# A nanobody against a pentatricopeptide repeat protein

The target was a pentatricopeptide repeat-containing protein from Mesangiospermae, the group that includes most flowering plants.

Target sequence: MDYHLNKGDMKSVVYCVDRGMKKGKSHARIWLPPPNVVKSIMQYFEDKKDVNGAEKFIEVLKTVQPELPTEVFEALIRTYAASGKTSPGMRLRLKMENATVNEATEKLLDQVCAE

Starting nanobody, numbered sequentially along the chain: QVQLQESGGGLVQAGGSLRLSCAASGGTSDIYLMAWFRQAPGKAREFAAGIEWDTGSTDYEDSVKGRFTISRDNAKNTMYLQMNSLKPEDTAVYYCAAGEAYPFIIFKIEAIYKYWGKGTQVTVSS

Backbone model:
């Protein structure tokens, strides 16, 4: 099943901004997804063990939301761990994002940060 | 507040066709995607078909692909589901759902749909 973002990730973000401008000022507010929607999308990628999808979603989300909740990075780390993929720079990334993950997620970081 | 009203459900023999409609009213300027979900007896509600309102871009669950066609009429704020070659396993309550624009769309995630109809029953007899 294809995602809209997979067919044109930056164009999808630009399209949403363009639609907002065509339909009026209220669309700028609609572009900030509620926390429960963000959580559901991150859970979807975690369930699929889809690190690439999760990373692409975070990239898009940062274009409209400069600071992401710590829960987003916790879900990302769980997705890495579940997929068996690694991100050696994850500890530095969390520091740069000012994210302090919970104890359960912290336990995964040795695995996720492996070379 | 957006209100969704489904219609077109009913009883049909296997191999038959039905066309469902979902009329949206109220503050419909907030609607950027719509979808049909269905819930068979004793099963979790599942995605069937979705459409992005402005572009007409669509997606379908594998079990209905080729048999169901989702469409929309933006002037009437109405979404349709043409269901052909119906099977007994298509028996379910069909729900209309509508959601706001997000920078990332995955049609089958229920959380992206803010507004839901009450559902319409579709029964396919053998």
């Amino acid at each position: 099943m294809d995602y809209h973002l997979n067919k044109g990730d930056m164009k999808s973000v630009v399209y949403c901004v363009d639609r907002g401008m065509k339909k009026g000022k209220s669309h700028a507010r609609i572009w900030l997804p509620p926390p429960n929607v963000v959580k559901s999308i991150m859970q979807y990628f975690e369930d699929k063990k889809d690190v690439n999808g999760a990373e692409k979603f975070i990239e898009v989300l940062k274009t409209v939301q400069p600071e992401l909740p710590t829960e987003v990075f916790e879900a990302l780390i769980r997705t890495y761990a579940a997929s068996g993929k690694t991100s050696p720079g994850m500890r530095l990334r969390l520091k740069m994002e000012n994210a302090t993950v919970n104890e359960a997620t912290e336990k995964l970081l040795d695995q996720v940060c492996a070379e | 507040q957006v209100q969704l009203q489904e219609s077109g459900g009913g009883l049909v023999q296997a191999g038959g066709s039905l066309r469902l409609s979902c009329a949206a009213s109220g503050g419909t300027s907030d609607i950027y995607l719509m979808a049909w979900f269905r819930q068979a007896p004793g099963k979790a509600r599942e995605f069937a078909a979705g459409i992005e309102w402005d572009t007409g871009s669509t997606d379908y669950e594998d079990s209905v692909k080729g048999r169901f066609t989702i469409s929309r009429d933006n002037a009437k704020n109405t979404m349709y589901l043409q269901m052909n070659s119906l099977k007994p396993e298509d028996t379910a309550v069909y729900y209309c759902a509508a959601g706001e624009a997000y920078p990332f769309i995955i049609f089958k995630i229920e959380a992206i749909y803010k507004y839901w109809g009450k559902g319409t029953q579709v029964t396919v007899s053998s």

Every structure, gain and loss described here was computed rather than measured.

## The middle of CDR3

The first trial put leucine in place of Tyr102 and asparagine in place of Ile109, both in the nanobody's CDR3 loop. The pair came out behind the starting design in the prediction. Tyr102 had rested against target Pro33 and Pro34, and Ile109 against target Ser40, Ile41 and Tyr44, but the variant could not be placed reliably. Either losing the ring or bringing a polar amide to a largely hydrophobic patch may have been responsible.

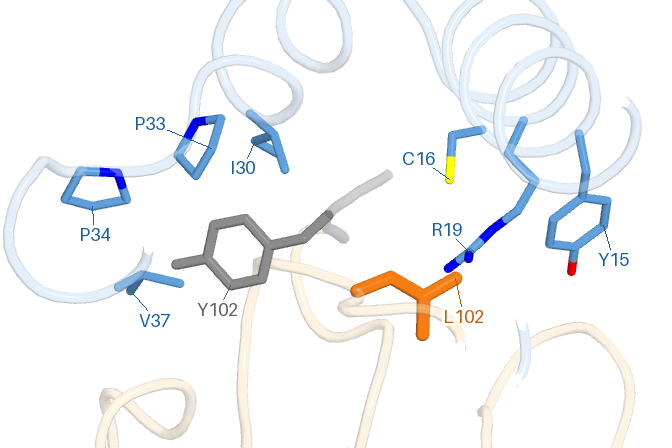
Leucine in place of Tyr102, overlaid on the earlier pose near target Pro33, Pro34 and Val37, with the old side chain gray, the new one orange and target residues blue. Only one of the repeated predictions is pictured each time, with dashes for its possible hydrogen bonds; the discussion ignores those that don't recur across predictions.

Proline in place of Ile105 also fell behind in the prediction. The isoleucine had touched target His4, whereas the variant had no dependable pose. Proline restricts the backbone and lacks an amide hydrogen, which may have suited this stretch of loop poorly.

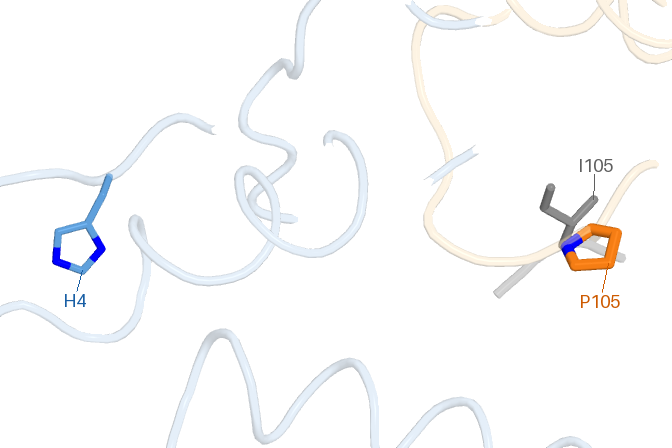
Proline in place of Ile105, with target His4.

With alanine in place of Pro103, the design again came out behind. Pro103 had leaned on target Val60, and without it the binding geometry became uncertain. A lone methyl group was perhaps too small for this hydrophobic spot.

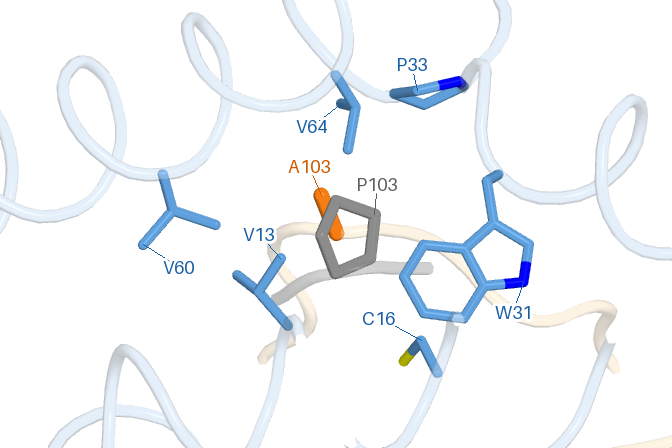
Alanine in place of Pro103, overlaid on the earlier pose near target Trp31, Val60 and Val64.

Isoleucine in place of Pro103 came out ahead in the prediction and became the running best. The pose shifted, and the new side chain reached target Trp31 and Val64 as well as Val60, while its backbone formed a hydrogen bond with the backbone of Trp31. Since alanine had not helped, simply removing proline was evidently insufficient. The branched hydrophobic side chain probably mattered too.

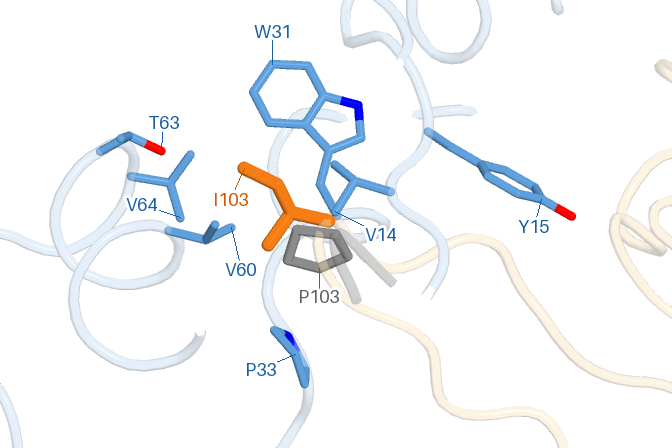
Isoleucine in place of Pro103, with target Trp31, Val60 and Val64.

## Around target Trp31, His4 and Phe45

The next trial combined tyrosine in place of Glu100 with tyrosine in place of Ile105. This design came out far ahead, and both substitutions joined Ile103 in the running best. Glu100 had lacked a stable partner, but Tyr100 lay against target Trp31, a natural match for an aromatic ring. Ile105 had by then only grazed target Val13 and Tyr15, whereas Tyr105 met target His4 and made a backbone-to-backbone hydrogen bond with it.

The pose moved again, bringing the nanobody's Tyr102 onto target Leu32 and its Ile106 onto target Asp2, while Ile103 gave up its packing against Trp31. Neither tyrosine was introduced alone, so the credit belonged to the pair.

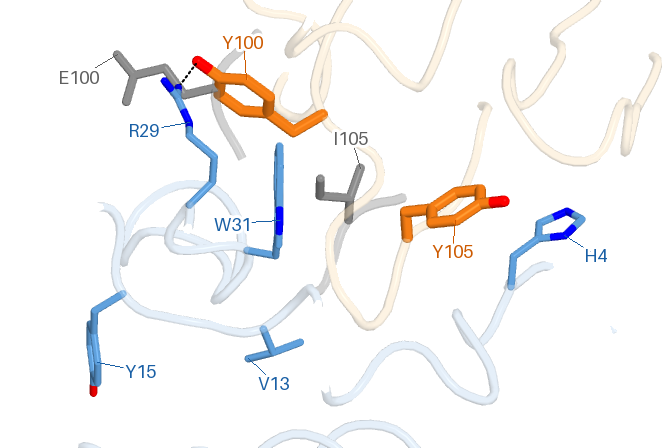
Tyrosines in place of Glu100 and Ile105, with target His4, Val13, Tyr15 and Trp31.

Threonine in place of Ile106 left the design far behind the running best. Isoleucine had fitted against target Asp2, Tyr3, Tyr44 and Phe45. Threonine kept the tyrosines and hydrogen-bonded to the backbone of Asp2, but lost Phe45. Elsewhere, the nanobody's Tyr100 left target Trp31 and, along with Tyr102, touched target Ile30. The new hydrogen bond was apparently poor compensation for hydrophobic contact in an aromatic patch.

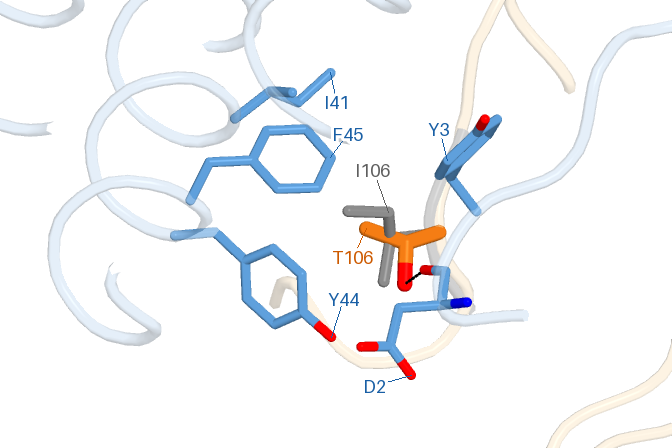
Threonine in place of Ile106, with target Asp2, Tyr3, Tyr44 and Phe45.

The prediction also put valine in place of Phe104 far behind. The phenyl ring had nestled among target Tyr3, Ile41, Phe45, Lys56, Phe57 and Val60. Valine retained only Phe57 and Val60 of these, and picked up target Val14 as the pose shifted. The nanobody lost its backbone hydrogen bonds to target His4 and Asn6, and its Lys108 came close to the like-charged target Lys48. Valine was probably too small to hold the loop in this pocket.

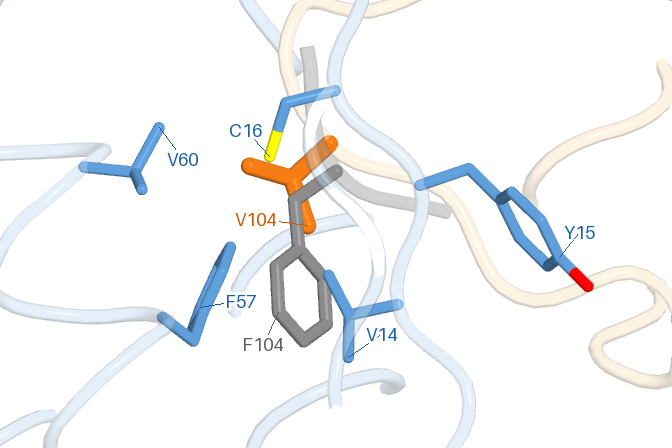
Valine in place of Phe104, with the old binder overlaid on the new pose near target Val14, Phe57 and Val60.

## CDR1 and CDR3 along the target's Ala28 to Pro34 loop

Isoleucine in place of Tyr32, in CDR1, was tried together with methionine in place of Phe107, and the combination finished far behind in the prediction. In the running best, Tyr32 had no lasting target contact and Phe107 touched target His4. The variant gave no trustworthy pose. Each substitution removed an aromatic ring, but their effects could not be separated.

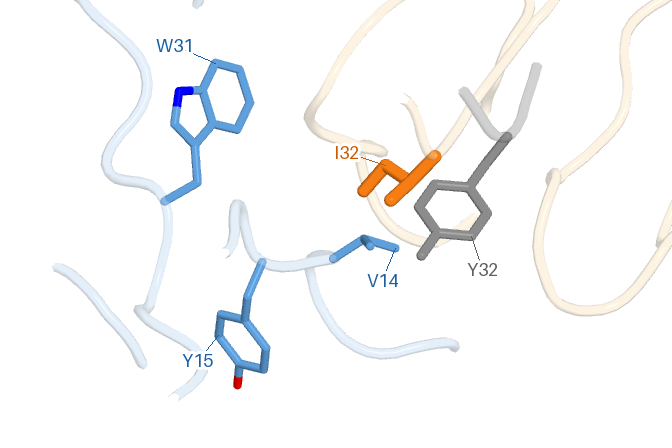
Isoleucine in place of Tyr32, with target Val14, Tyr15 and Trp31.

Phenylalanine in place of Ile103 came out behind. It preserved the backbone hydrogen bonds that Ile103 was then making with target Asn6 and Trp31, and extended its contacts beyond Val60 to target Met10, Ile30, Leu32, Pro33, Leu61 and Val64. The nanobody's Tyr32 also reached target Arg29, but Phe104 lost touch with Val60. The larger ring may have crowded its neighbour, so that touching more of the target did not mean fitting it better.

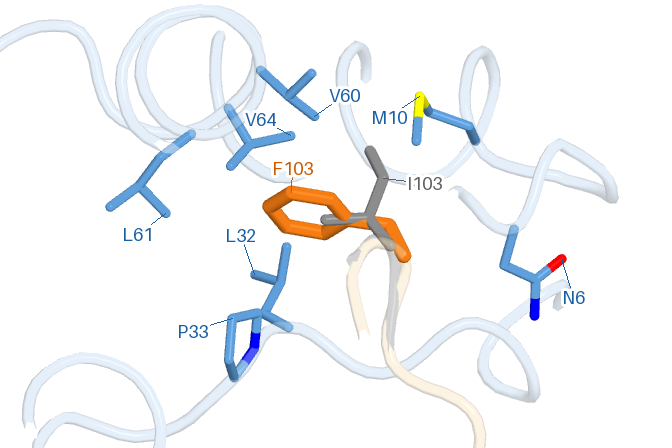
Phenylalanine in place of Ile103, with target Met10, Leu32, Pro33, Val60, Leu61 and Val64.

Pairing serine in place of Tyr102 with leucine in place of Ile112 put the design far behind. Tyr102 had spread across target Trp31, Leu32, Pro33, Pro34 and Val37, while Ile112 merely brushed Val37. No reliable arrangement emerged for the variant. Losing the broad tyrosine ring was the likelier cause, although this trial did not isolate it.

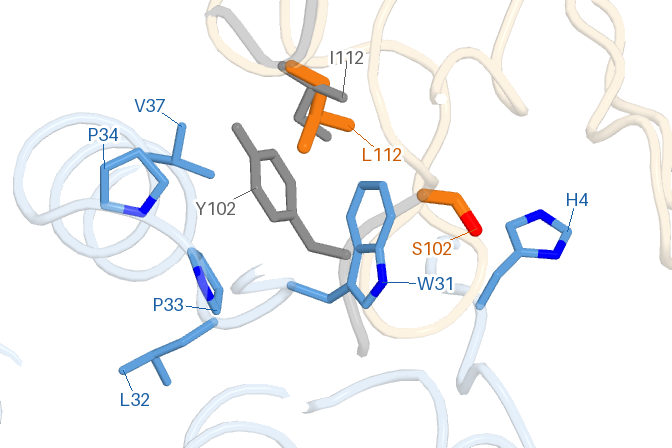
Serine in place of Tyr102 and leucine in place of Ile112, overlaid on the earlier pose near target Trp31, Pro33, Pro34 and Val37.

Serine in place of Tyr102 returned with glycine in place of Phe104, and this pair too came out far behind. Together they removed the ring covering the target's Trp31 to Pro34 stretch and the ring lodged between target Phe45 and Phe57. The pose was again unresolved, plausibly because so much hydrophobic surface had gone at once.

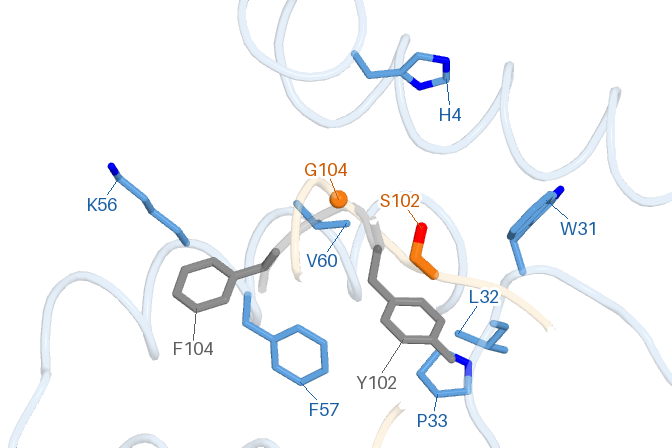
Serine in place of Tyr102 and glycine in place of Phe104, with target Trp31, Pro33, Phe57 and Val60.

Asparagine in place of Ala101 moved ahead in the prediction and was carried into the running best. Alanine had made only glancing contact with target Asn6 and Trp31. Asparagine sat against target Ala28, hydrogen-bonded to the backbone of target Arg29, and formed a backbone-to-backbone bond with Trp31. Loops often leave backbone groups available for hydrogen bonding, and a short amide side chain seemed well suited to reaching them here.

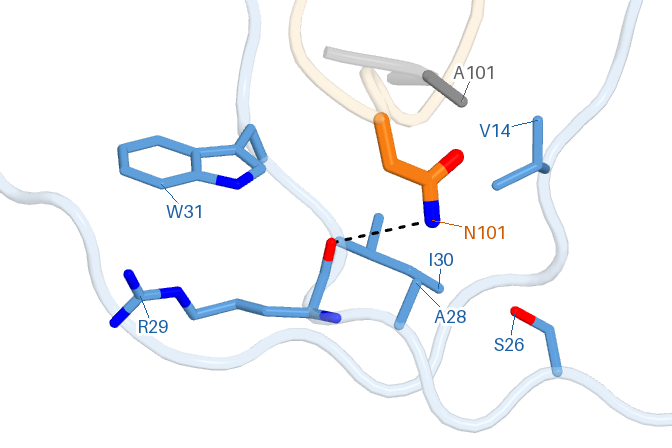
Asparagine in place of Ala101, with the old binder overlaid on the new pose near target Ala28, Arg29 and Trp31.

Tryptophan in place of Phe107 came out far behind the new running best. Neither ring held a consistent target contact at this stage, yet the pose shifted. The nanobody's Asp30 lost its salt bridge to target Arg29 and its contact with Trp31, and Asn101 lost its bond to the Arg29 backbone. Asp30 and Tyr32 instead bonded to target Lys7, with Tyr32 also touching Arg29. The bulkier ring may have acted indirectly, by changing how CDR3 sat.

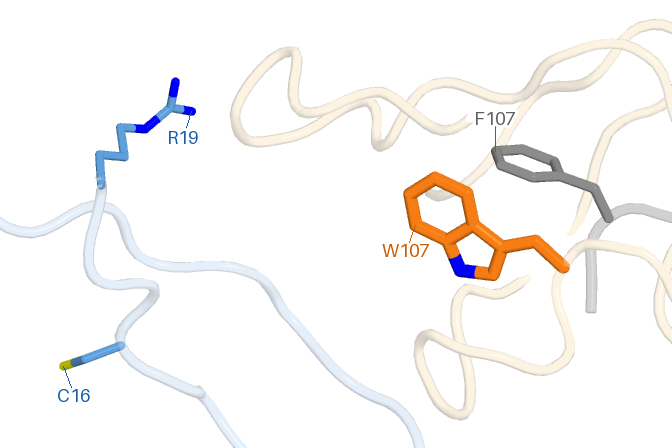
Tryptophan in place of Phe107, with target Cys16 and Arg19.

Glycine in place of Tyr102, with no other change, landed far behind in the prediction. The side chain that had covered target Trp31 through Pro34 and Val37 was gone, and no convincing pose remained. This fitted the earlier leucine and serine variants and suggested a need for the ring, although glycine's flexibility could also have contributed.

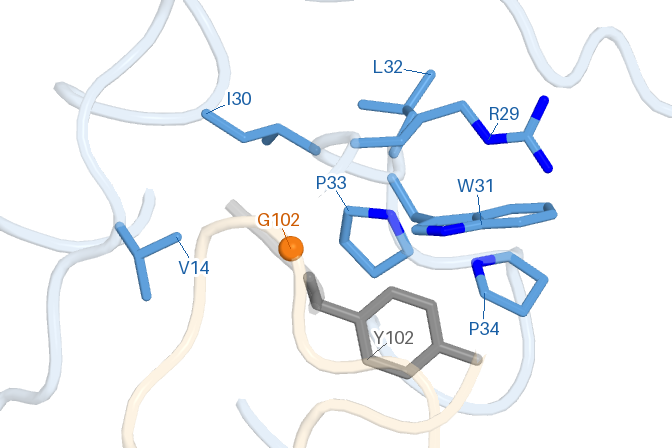
Glycine in place of Tyr102, overlaid on the earlier pose near target Trp31, Leu32, Pro33 and Pro34.

Methionine in place of Asp30, in CDR1, came out behind. Aspartate had formed a salt bridge with target Arg29 and rested against Trp31, while methionine found no lasting partner. The position appeared to benefit from a negative charge facing the arginine.

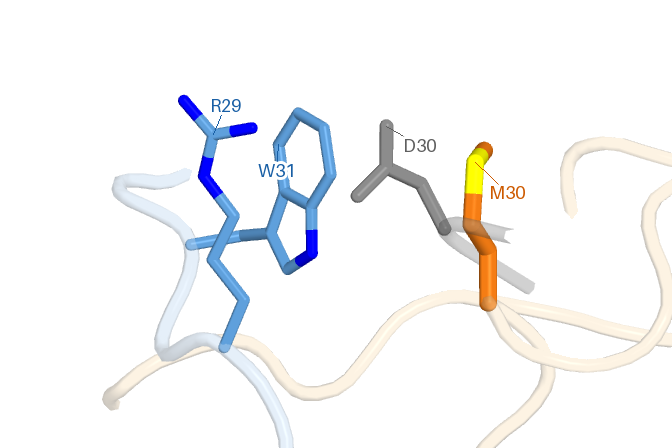
Methionine in place of Asp30, with target Arg29 and Trp31.

With arginine in place of Tyr105, the design dropped far behind in the prediction. Tyr105 no longer had a persistent target contact in the running best, and arginine only skimmed target Asn6 in a shifted pose. The contacts did not explain so large a loss.

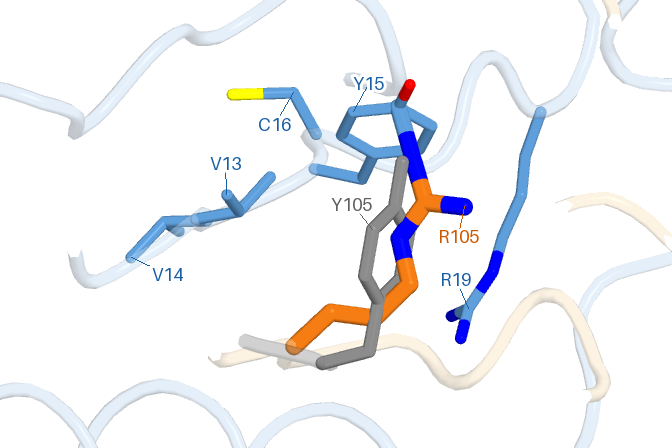
Arginine in place of Tyr105, with target Val13, Tyr15 and Arg19.

## What this target wants from a binder

The best design overall carried Tyr100, Asn101, Ile103 and Tyr105 as its substitutions. It came out far ahead of the starting nanobody in the prediction, with a confidently modelled interface.

Final sequence: QVQLQESGGGLVQAGGSLRLSCAASGGTSDIYLMAWFRQAPGKAREFAAGIEWDTGSTDYEDSVKGRFTISRDNAKNTMYLQMNSLKPEDTAVYYCAAGYNYIFYIFKIEAIYKYWGKGTQVTVSS

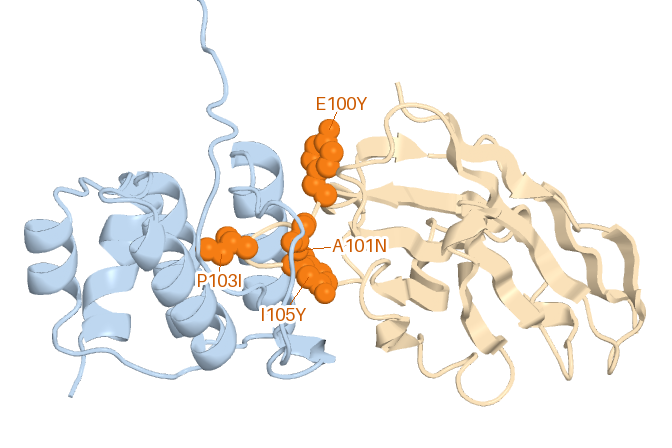
The whole final complex, with the target pale blue, the nanobody pale orange and the side chains that differ from the start as orange spheres.

The predictions favored a CDR3 that gripped both a target loop and the hydrophobic faces of nearby helices. On the helices, they favored a large ring at nanobody position 104, against target Ile41, Phe45, Phe57 and Val60. Position 103 did best with a medium-sized, branched side chain against target Val60 and Val64, and position 106 with a hydrophobic one against target Tyr44 and Phe45. The nanobody's Ile109 and Ala111 completed this surface, though neither was tested alone.

Along the target loop, the predictions favored the nanobody's Tyr102 across Trp31 to Pro34, backbone hydrogen bonds from positions 101 and 103 to Trp31, an amide at 101 reaching the Arg29 backbone, and an acid at 30 facing that arginine's charge. Tyr100, against target Trp31, was favored as a pair with Tyr105.

The changes to avoid in these predictions were shrinking the rings at 102 or 104, making 106 polar, removing the charge at 30, enlarging 103 to phenylalanine or 107 to tryptophan, and putting proline or arginine at 105. Positions 105 and 107 deserved care even when they made no firm contact with the target.